Engineer: The target is an acyl carrier protein from Eubacteriales: MEVFTMVFEKVKHTIMDILGIPKDEILLESHLYDELDADSLDLSQIILELENTYKIEIENEDIANFETVEDIVKHVESKLS

The starting antibody Fv, numbered sequentially along each chain, is: VH: EVQLVESGGGLVQPGGSLRLSCAASEFSVSSSKMSWVRQAPGKGLEWVSVIIISGRTNYADSVKGRFTISRDNSKNTLYLQMNSLRAEDTGVYYCARGKGRPFAYWGQGTLVTVSS VL: DIQMTQSPSSLSASVGDRVTITCQASQDLLFSLNWYQQKPGKAPKLLIFDITKLQTGVPSRFSASGSGTDFTFTISSLQPEDIATYYCHQKVKKPWTFGQGTRLEIK

The two are predicted to dock like this:
Amino acid sequence: MEVFTMVFEKVKHTIMDILGIPKDEILLESHLYDELDADSLDLSQIILELENTYKIEIENEDIANFETVEDIVKHVESKLS
Amino acid sequence: EVQLVESGGGLVQPGGSLRLSCAASEFSVSSSKMSWVRQAPGKGLEWVSVIIISGRTNYADSVKGRFTISRDNSKNTLYLQMNSLRAEDTGVYYCARGKGRPFAYWGQGTLVTVSS
Amino acid sequence: DIQMTQSPSSLSASVGDRVTITCQASQDLLFSLNWYQQKPGKAPKLLIFDITKLQTGVPSRFSASGSGTDFTFTISSLQPEDIATYYCHQKVKKPWTFGQGTRLEIK
């Protein structure tokens, strides 16, 4: 799963940049709101950066349903296959 | 049933200190995002502070540097240490459990009065 | 900070009436607007989260809608137990702010 790993590393880096959380605390199972303390604005900014990086569009309805880091990674991966 | 019970409110002079407690049952405070929200008499609600699962904290600007949120997992209790109290800190203080985005569960509140 | 303005600040209505409360934000709230009910002497209670989603156990007469900066909360048929102050609330950006509240009275 080289695409999955590359996407996870990019998502992790993006979360670190926007939320200011050390990379080693960002796991696939990490809850965006309850563990990483994202607000909806933070999540929207994370998603915008990923959309620009991968030239994809992620619907607001899908964004609202993301709860974990893995949700983001899997969704981005699905848009690249 | 999830219950949150605040205590430690009382009358205190300006410049004084007070420590509020919020005892939780039916869930672990260390496994939830926990907040304090206050309400001045006859006024609306104001978010004060949050501690997230990792232990990171955030504060409203009006209390930053004066208030400290913490938790004690062995007692399953959330705390708010309030220092350098001012008259505008008067109000009912609620602890609230966040689950995702909303404040899903609230305690009954404890009254803090800061007066000469 | 995101300012939240509710209208009206208070209202009086009869049992069975349709009641509408609005909330206006100074910035786009995306998908993060909640509504709380606070009965006199009691703690707030979550009614609606993420703009339109009804919390478990909340009667279906409560509903809400909106997008962007303009949001509406509705009680389809007012009941005596609905006497309360209602608050909108955003978790888009810290500090997480509430509207000033709407006091609802029953004639």

Analyst: All structures and outcomes here come from a structural model, so they are plausible predictions that no measurement has verified.

Engineer: If light I51→A is adopted, is it worth keeping for binding?

Analyst: No, predicted binding declines sharply, and the mutant has no reliable pose. Light I51, in CDR-L2, makes no steady contact with the target, so the contacts don't explain this. It may support the neighboring loops.

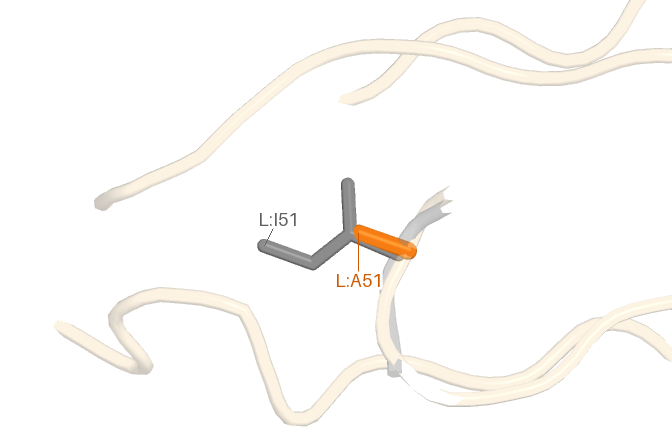
Light I51→A laid onto the earlier pose, with the old side chain gray, the new one orange and no target residue, otherwise blue, close enough to draw. Dashes in these pictures mark polar contacts in a single prediction; the text follows the consensus of the predictions, so the two can differ.

Engineer: Gain, loss or no change from heavy I52→L with heavy S54→D?

Analyst: A large predicted loss, with the docking left uncertain. In the working design's CDR-H2, I52 rests against target D37 and S54 grazes target E35. Aspartate could be repelled by this acidic loop, and leucine branches differently from isoleucine, but the effects can't be separated.

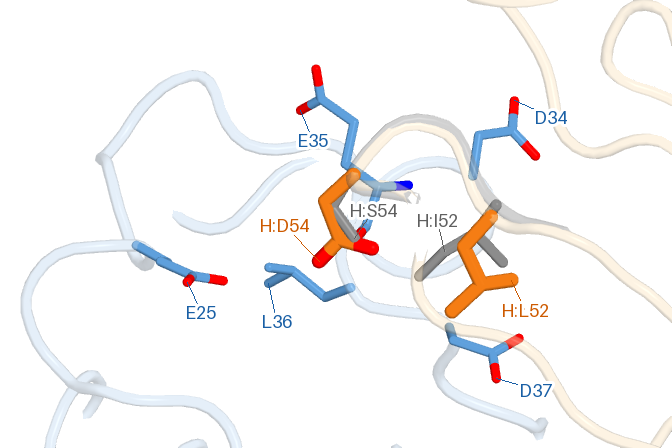
Heavy I52→L and S54→D laid onto the earlier pose, near target D34, E35 and D37.

Engineer: Is the light K53→L mutant predicted to be the better binder?

Analyst: No, predicted far worse, and the model can't place it with confidence. Light K53, in CDR-L2, only brushes target N65, which hardly accounts for so large a drop. Losing a positive charge near an acidic target may contribute.

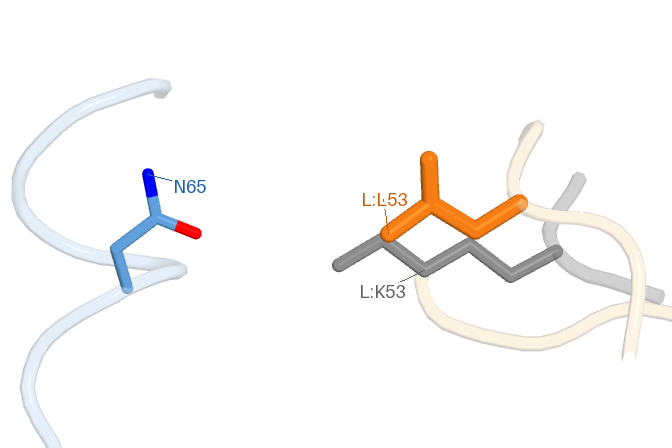
Light K53→L beside target N65.

Engineer: Would heavy R101→I with light F31→Y be worth adopting?

Analyst: No, modelled binding falls steeply and no dependable pose emerges. Heavy R101, in CDR-H3, lies against target Y33 and hydrogen bonds to it and to the backbone of target A64. Isoleucine's side chain can't make those bonds. Light F31, in CDR-L1, nestles against target S40, I63 and A64, a partly nonpolar patch where an added hydroxyl might fit poorly. Either mutation could be responsible.

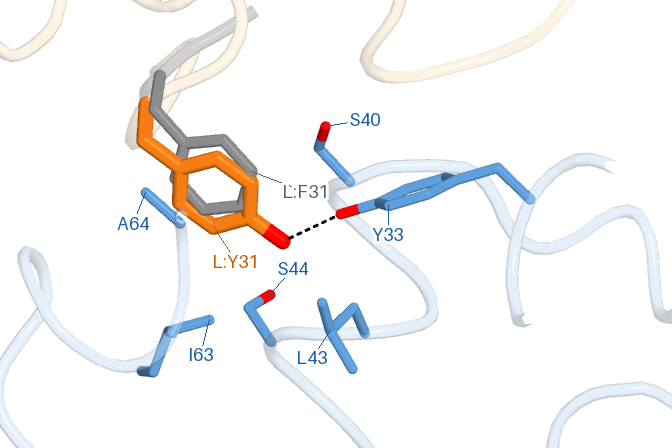
Light F31→Y among target Y33, S40, I63 and A64.

Engineer: Heavy I53→H and light S32→H: gain, loss or no change?

Analyst: A large computed loss, without a settled pose. Heavy I53 touches target D34 and E35 and forms a main-chain hydrogen bond with D34. Light S32 hydrogen bonds to target S40. Both bonds need a close approach, which histidine rings might obstruct.

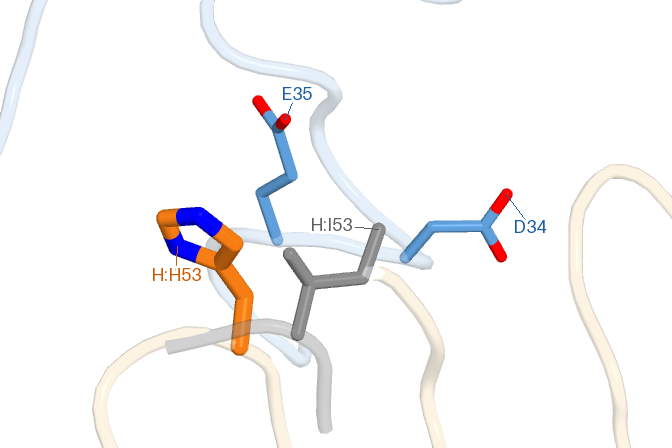
Heavy I53→H beside target D34 and E35.

Engineer: Is the mutant with light K94→P and W96→F predicted to bind better?

Analyst: No, predicted much worse, and its placement is unreliable. In CDR-L3, K94 forms salt bridges with target D37 and D39, and its backbone bonds to D39. Light W96 leans on D39 and hydrogen bonds to it too. Proline has neither the charge nor a backbone NH, and phenylalanine lacks the indole NH, so the pair probably deprives these carboxylates of partners.

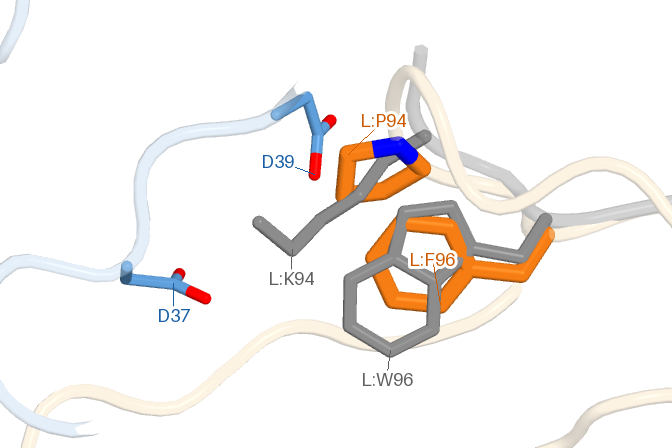
Light K94→P and W96→F laid onto the earlier pose, beside target D37 and D39.

Engineer: If we take light V92→I with K94→L, are they worth keeping?

Analyst: No, expected binding drops a long way, and the complex becomes uncertain. Light V92 bonds backbone to backbone with target L41, which isoleucine could also do. Leucine at 94 keeps the backbone NH but can't form salt bridges with target D37 and D39. That makes the lost charge the likelier cause, though it isn't isolated.

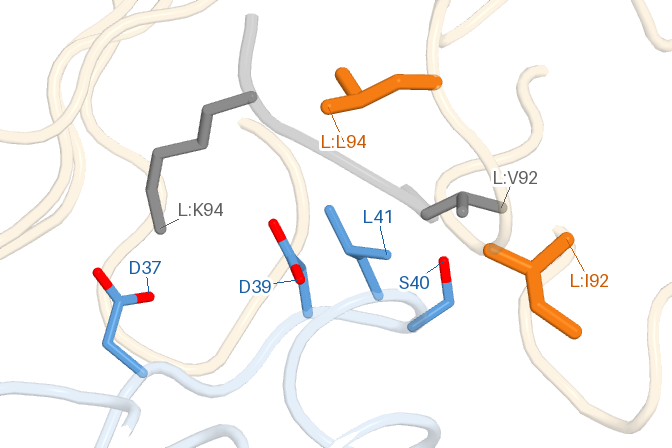
Light V92→I and K94→L near target D37, D39, S40 and L41.

Engineer: Gain, loss or no change from light F31→N plus S32→G?

Analyst: A large predicted loss, with no trustworthy pose. Asparagine gives up the ring that covers target S40, I63 and A64, and glycine removes the hydroxyl available to bond with S40. Together they plausibly loosen CDR-L1's hold on these helices.

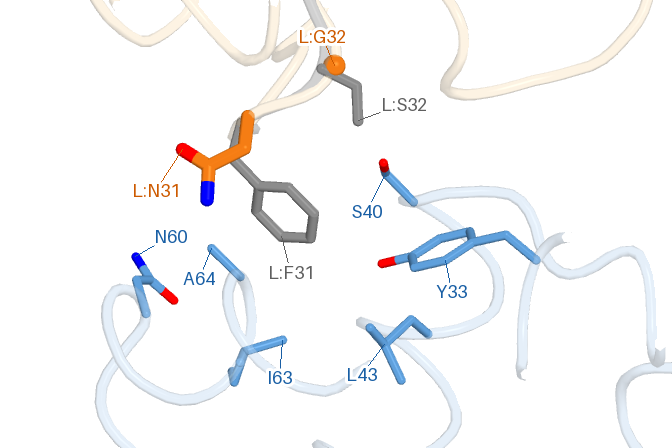
Light F31→N and S32→G laid onto the earlier pose, near target S40, I63 and A64.

Engineer: Is heavy I53→V with light V92→I predicted to make the better binder?

Analyst: No, predicted comparable, so the working design stays. Heavy V53 keeps isoleucine's contacts with target D34 and E35. Light I92 keeps the backbone bond to target L41, adds one to target S40 and touches both residues, while light L30 loses contact with S40. These shifts may cancel. Since I92 is tolerated here, K94→L looks more responsible for the earlier drop.

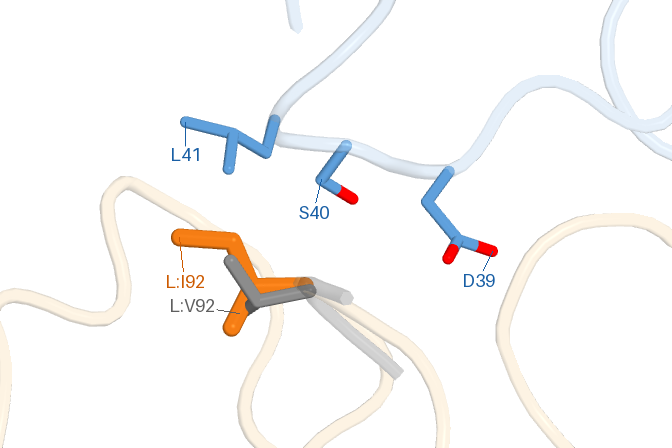
Light V92→I beside target D39, S40 and L41.

Engineer: Would heavy R101→I paired with light K91→H be worth keeping for binding?

Analyst: No, predicted binding declines greatly, and the docking is unresolved. Light K91, in CDR-L3, only skims target D39 and S40, while heavy I101 again forfeits the side-chain bonding to target Y33 and A64. Both mutants containing R101→I fare badly, which suggests the arginine matters, although each carries a second mutation.

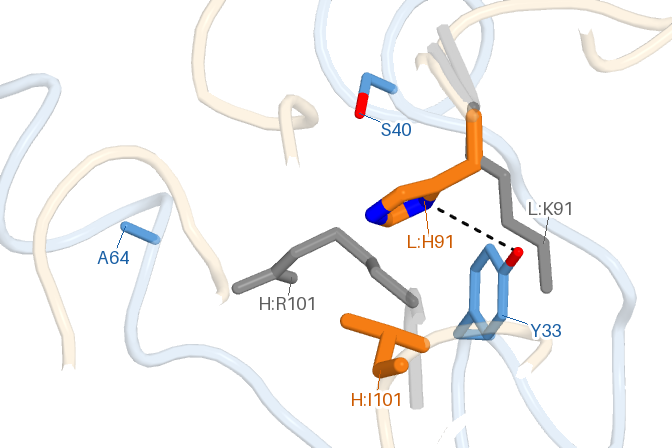
Heavy R101→I and light K91→H near target Y33, S40 and A64.

Engineer: Gain, loss or no change from heavy I53→F alone?

Analyst: A predicted loss, and the pose is in doubt. Isoleucine and valine both sit against target D34 and E35 with the main-chain bond intact. Phenylalanine, like histidine, brings a ring, so my inference is that this site prefers a compact, beta-branched side chain.

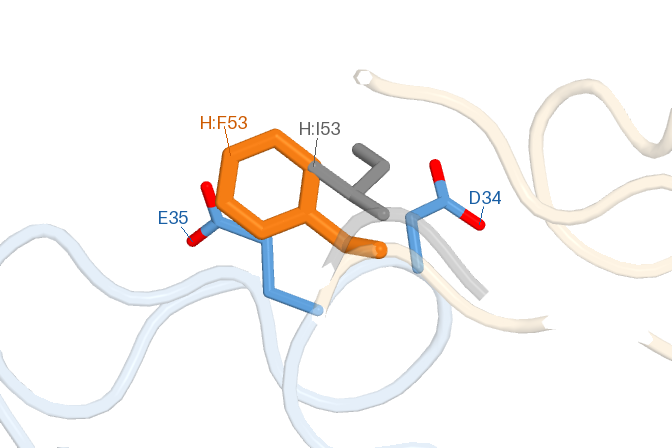
Heavy I53→F laid onto the earlier pose, beside target D34 and E35.

Engineer: Is the heavy I52→L, I53→V mutant predicted to be the better binder?

Analyst: No, predicted worse, with no convincing placement. Valine at 53 preserves its contacts in the mutant with light V92→I, so suspicion falls on L52, now present in two weaker mutants. Leucine's shape may not suit the space that isoleucine fills beside target D37.

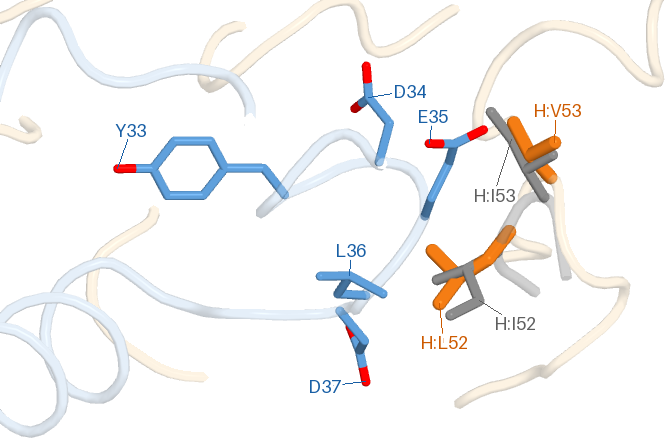
Heavy I52→L and I53→V near target D34, E35 and D37.

Engineer: If heavy V29→I is adopted, does it earn its place?

Analyst: Not especially; modelled binding barely changes. Neither side chain at this CDR-H1 position has a lasting contact with the target, and the extra carbon seems to be accommodated. The working design is still the starting sequence.

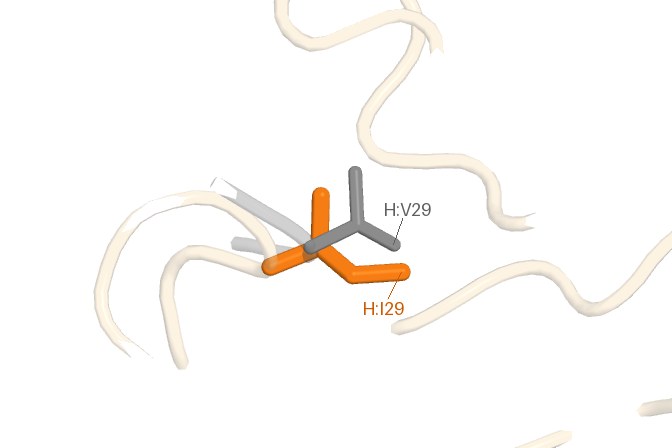
Heavy V29→I, with no target residue close enough to draw.

Engineer: Gain, loss or no change from heavy K33→R with heavy I52→S?

Analyst: A predicted gain, and both enter the working design. In CDR-H1, K33 bonds to the backbone of target Y33 and touches target D34. Arginine keeps those contacts, presses against Y33 and adds a salt bridge to target D37. Heavy S52 still touches D37, and heavy S54 gains a hydrogen bond to the backbone of target E35. The small serine may leave room for arginine's broad guanidinium group, but neither mutation can be credited alone.

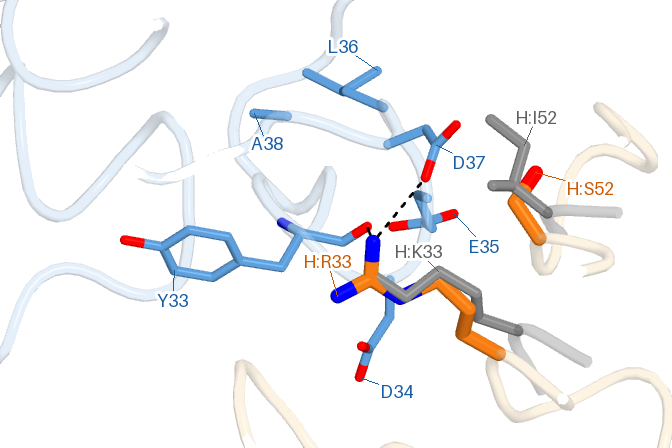
Heavy K33→R and I52→S near target Y33, D34, E35 and D37.

Engineer: Is the heavy I53→T mutant predicted to be the better binder?

Analyst: Yes, predicted better, so it joins the working design. Threonine keeps the main-chain bond and contact with target D34, stops touching target E35, and adds a side-chain hydrogen bond to D34's backbone. Heavy R33 also gains a bond to the backbone of target A38. Threonine is compact and beta-branched like valine, and its hydroxyl probably suits this polar loop better than a methyl group does.

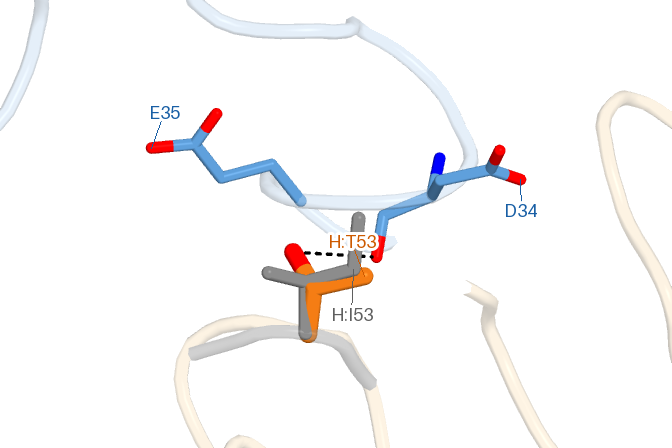
Heavy I53→T beside target D34 and E35.

Engineer: Would heavy R33→E be worth adopting?

Analyst: No, predicted binding declines drastically, and the model no longer settles on a pose. Heavy R33 bonds to the backbones of target Y33 and A38 and pairs with target D37. Glutamate can't donate those bonds, and it would put negative charge next to target D34 and D37. With lysine workable too, the position appears to need a positive donor.

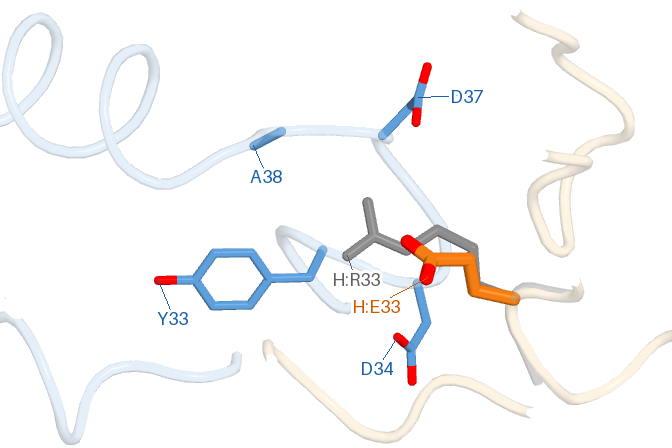
Heavy R33→E among target Y33, D34, D37 and A38.

Engineer: Heavy G100→Y: gain, loss or no change?

Analyst: A large predicted loss. This CDR-H3 glycine bonds through its backbone to target D34. Tyrosine keeps that bond and adds contact with target Y33 and E67. However, light K53 loses a hydrogen bond to target N65, and light K91 loses a backbone bond with target S40, both present in the current working design. The bulky ring may shift the light chain away, so added local contact need not help overall.

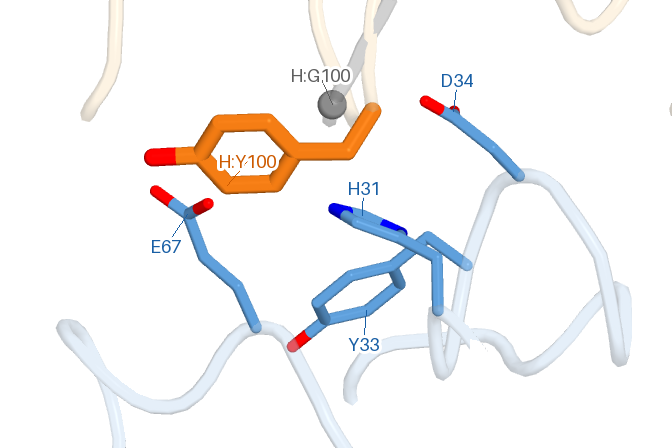
Heavy G100→Y near target H31, Y33, D34 and E67.

Engineer: Is the mutant with heavy G98→S and G100→N predicted to bind better?

Analyst: Yes, predicted better, and both are carried forward. Heavy N100 retains the backbone bond to target D34, hydrogen bonds to target H31 and E67, and sits against E67. Heavy S98, like the glycine, makes only glancing contact with D34. The new bonds point to asparagine, a smaller polar side chain than tyrosine, though S98 could help shape the loop. Light K53 loses its bond to target N65 here too, so that loss alone probably doesn't explain the tyrosine result.

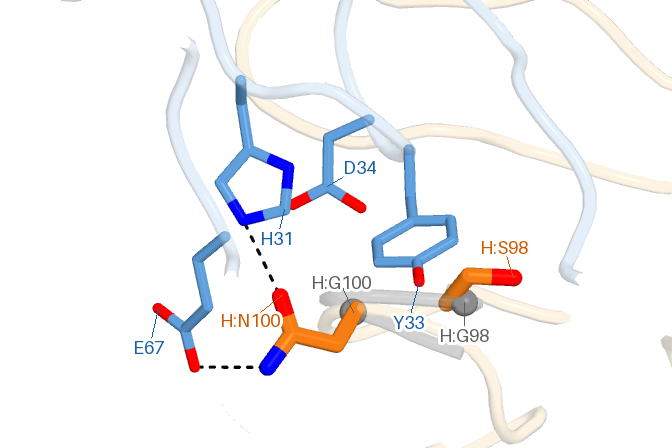
Heavy G98→S and G100→N near target H31, Y33, D34 and E67.

Engineer: Which design is best overall?

Analyst: That last mutant, which combines heavy K33→R, I52→S, I53→T, G98→S and G100→N with the original light chain. It is predicted to bind far better than the start, with a confidently modelled interface. Its sequence is: VH: EVQLVESGGGLVQPGGSLRLSCAASEFSVSSSRMSWVRQAPGKGLEWVSVISTSGRTNYADSVKGRFTISRDNSKNTLYLQMNSLRAEDTGVYYCARSKNRPFAYWGQGTLVTVSS VL: DIQMTQSPSSLSASVGDRVTITCQASQDLLFSLNWYQQKPGKAPKLLIFDITKLQTGVPSRFSASGSGTDFTFTISSLQPEDIATYYCHQKVKKPWTFGQGTRLEIK

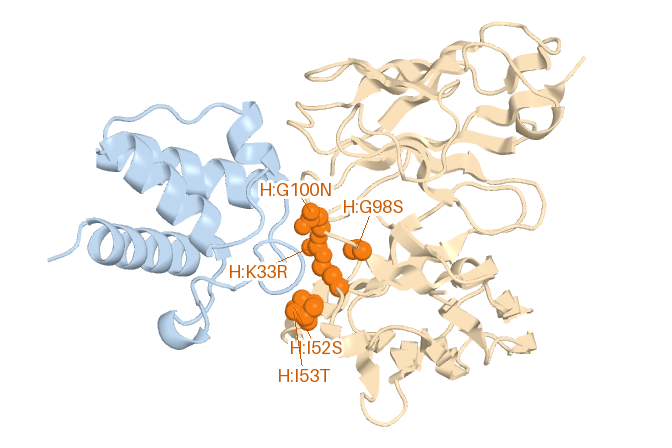
The whole final complex, with the target pale blue, the binder pale orange and side chains that differ from the start as orange spheres.

Engineer: What does this target want from a binder?

Analyst: The predictions favor positive charge and hydrogen-bond donors around the target's acidic loop from Y33 to D39. Heavy R33 and light K94 both pair with target D37 and bond to the loop's backbone. Small hydroxyl-bearing residues at heavy 52, 53 and 54 bond to the backbone of target D34 and E35. In CDR-H3, the model favors asparagine at 100 facing target H31 and E67, and arginine at 101 reaching target Y33 and A64.

On the helices, the predictions favor keeping light F31 over target S40, I63 and A64, and light S32 bonded to S40. Light 91 and 92 hold target S40 and L41 through their backbones, and valine or isoleucine seems acceptable at 92.

They argue against acidic side chains facing the loop, rings at heavy 53 or 100, and leucine at heavy 52. They also discourage removing the charge at heavy 101 or light 94, though that evidence, like the evidence on heavy 52, comes from paired mutations. Even light I51 and K53, with little direct contact, are best retained, since replacing either is predicted to weaken binding greatly.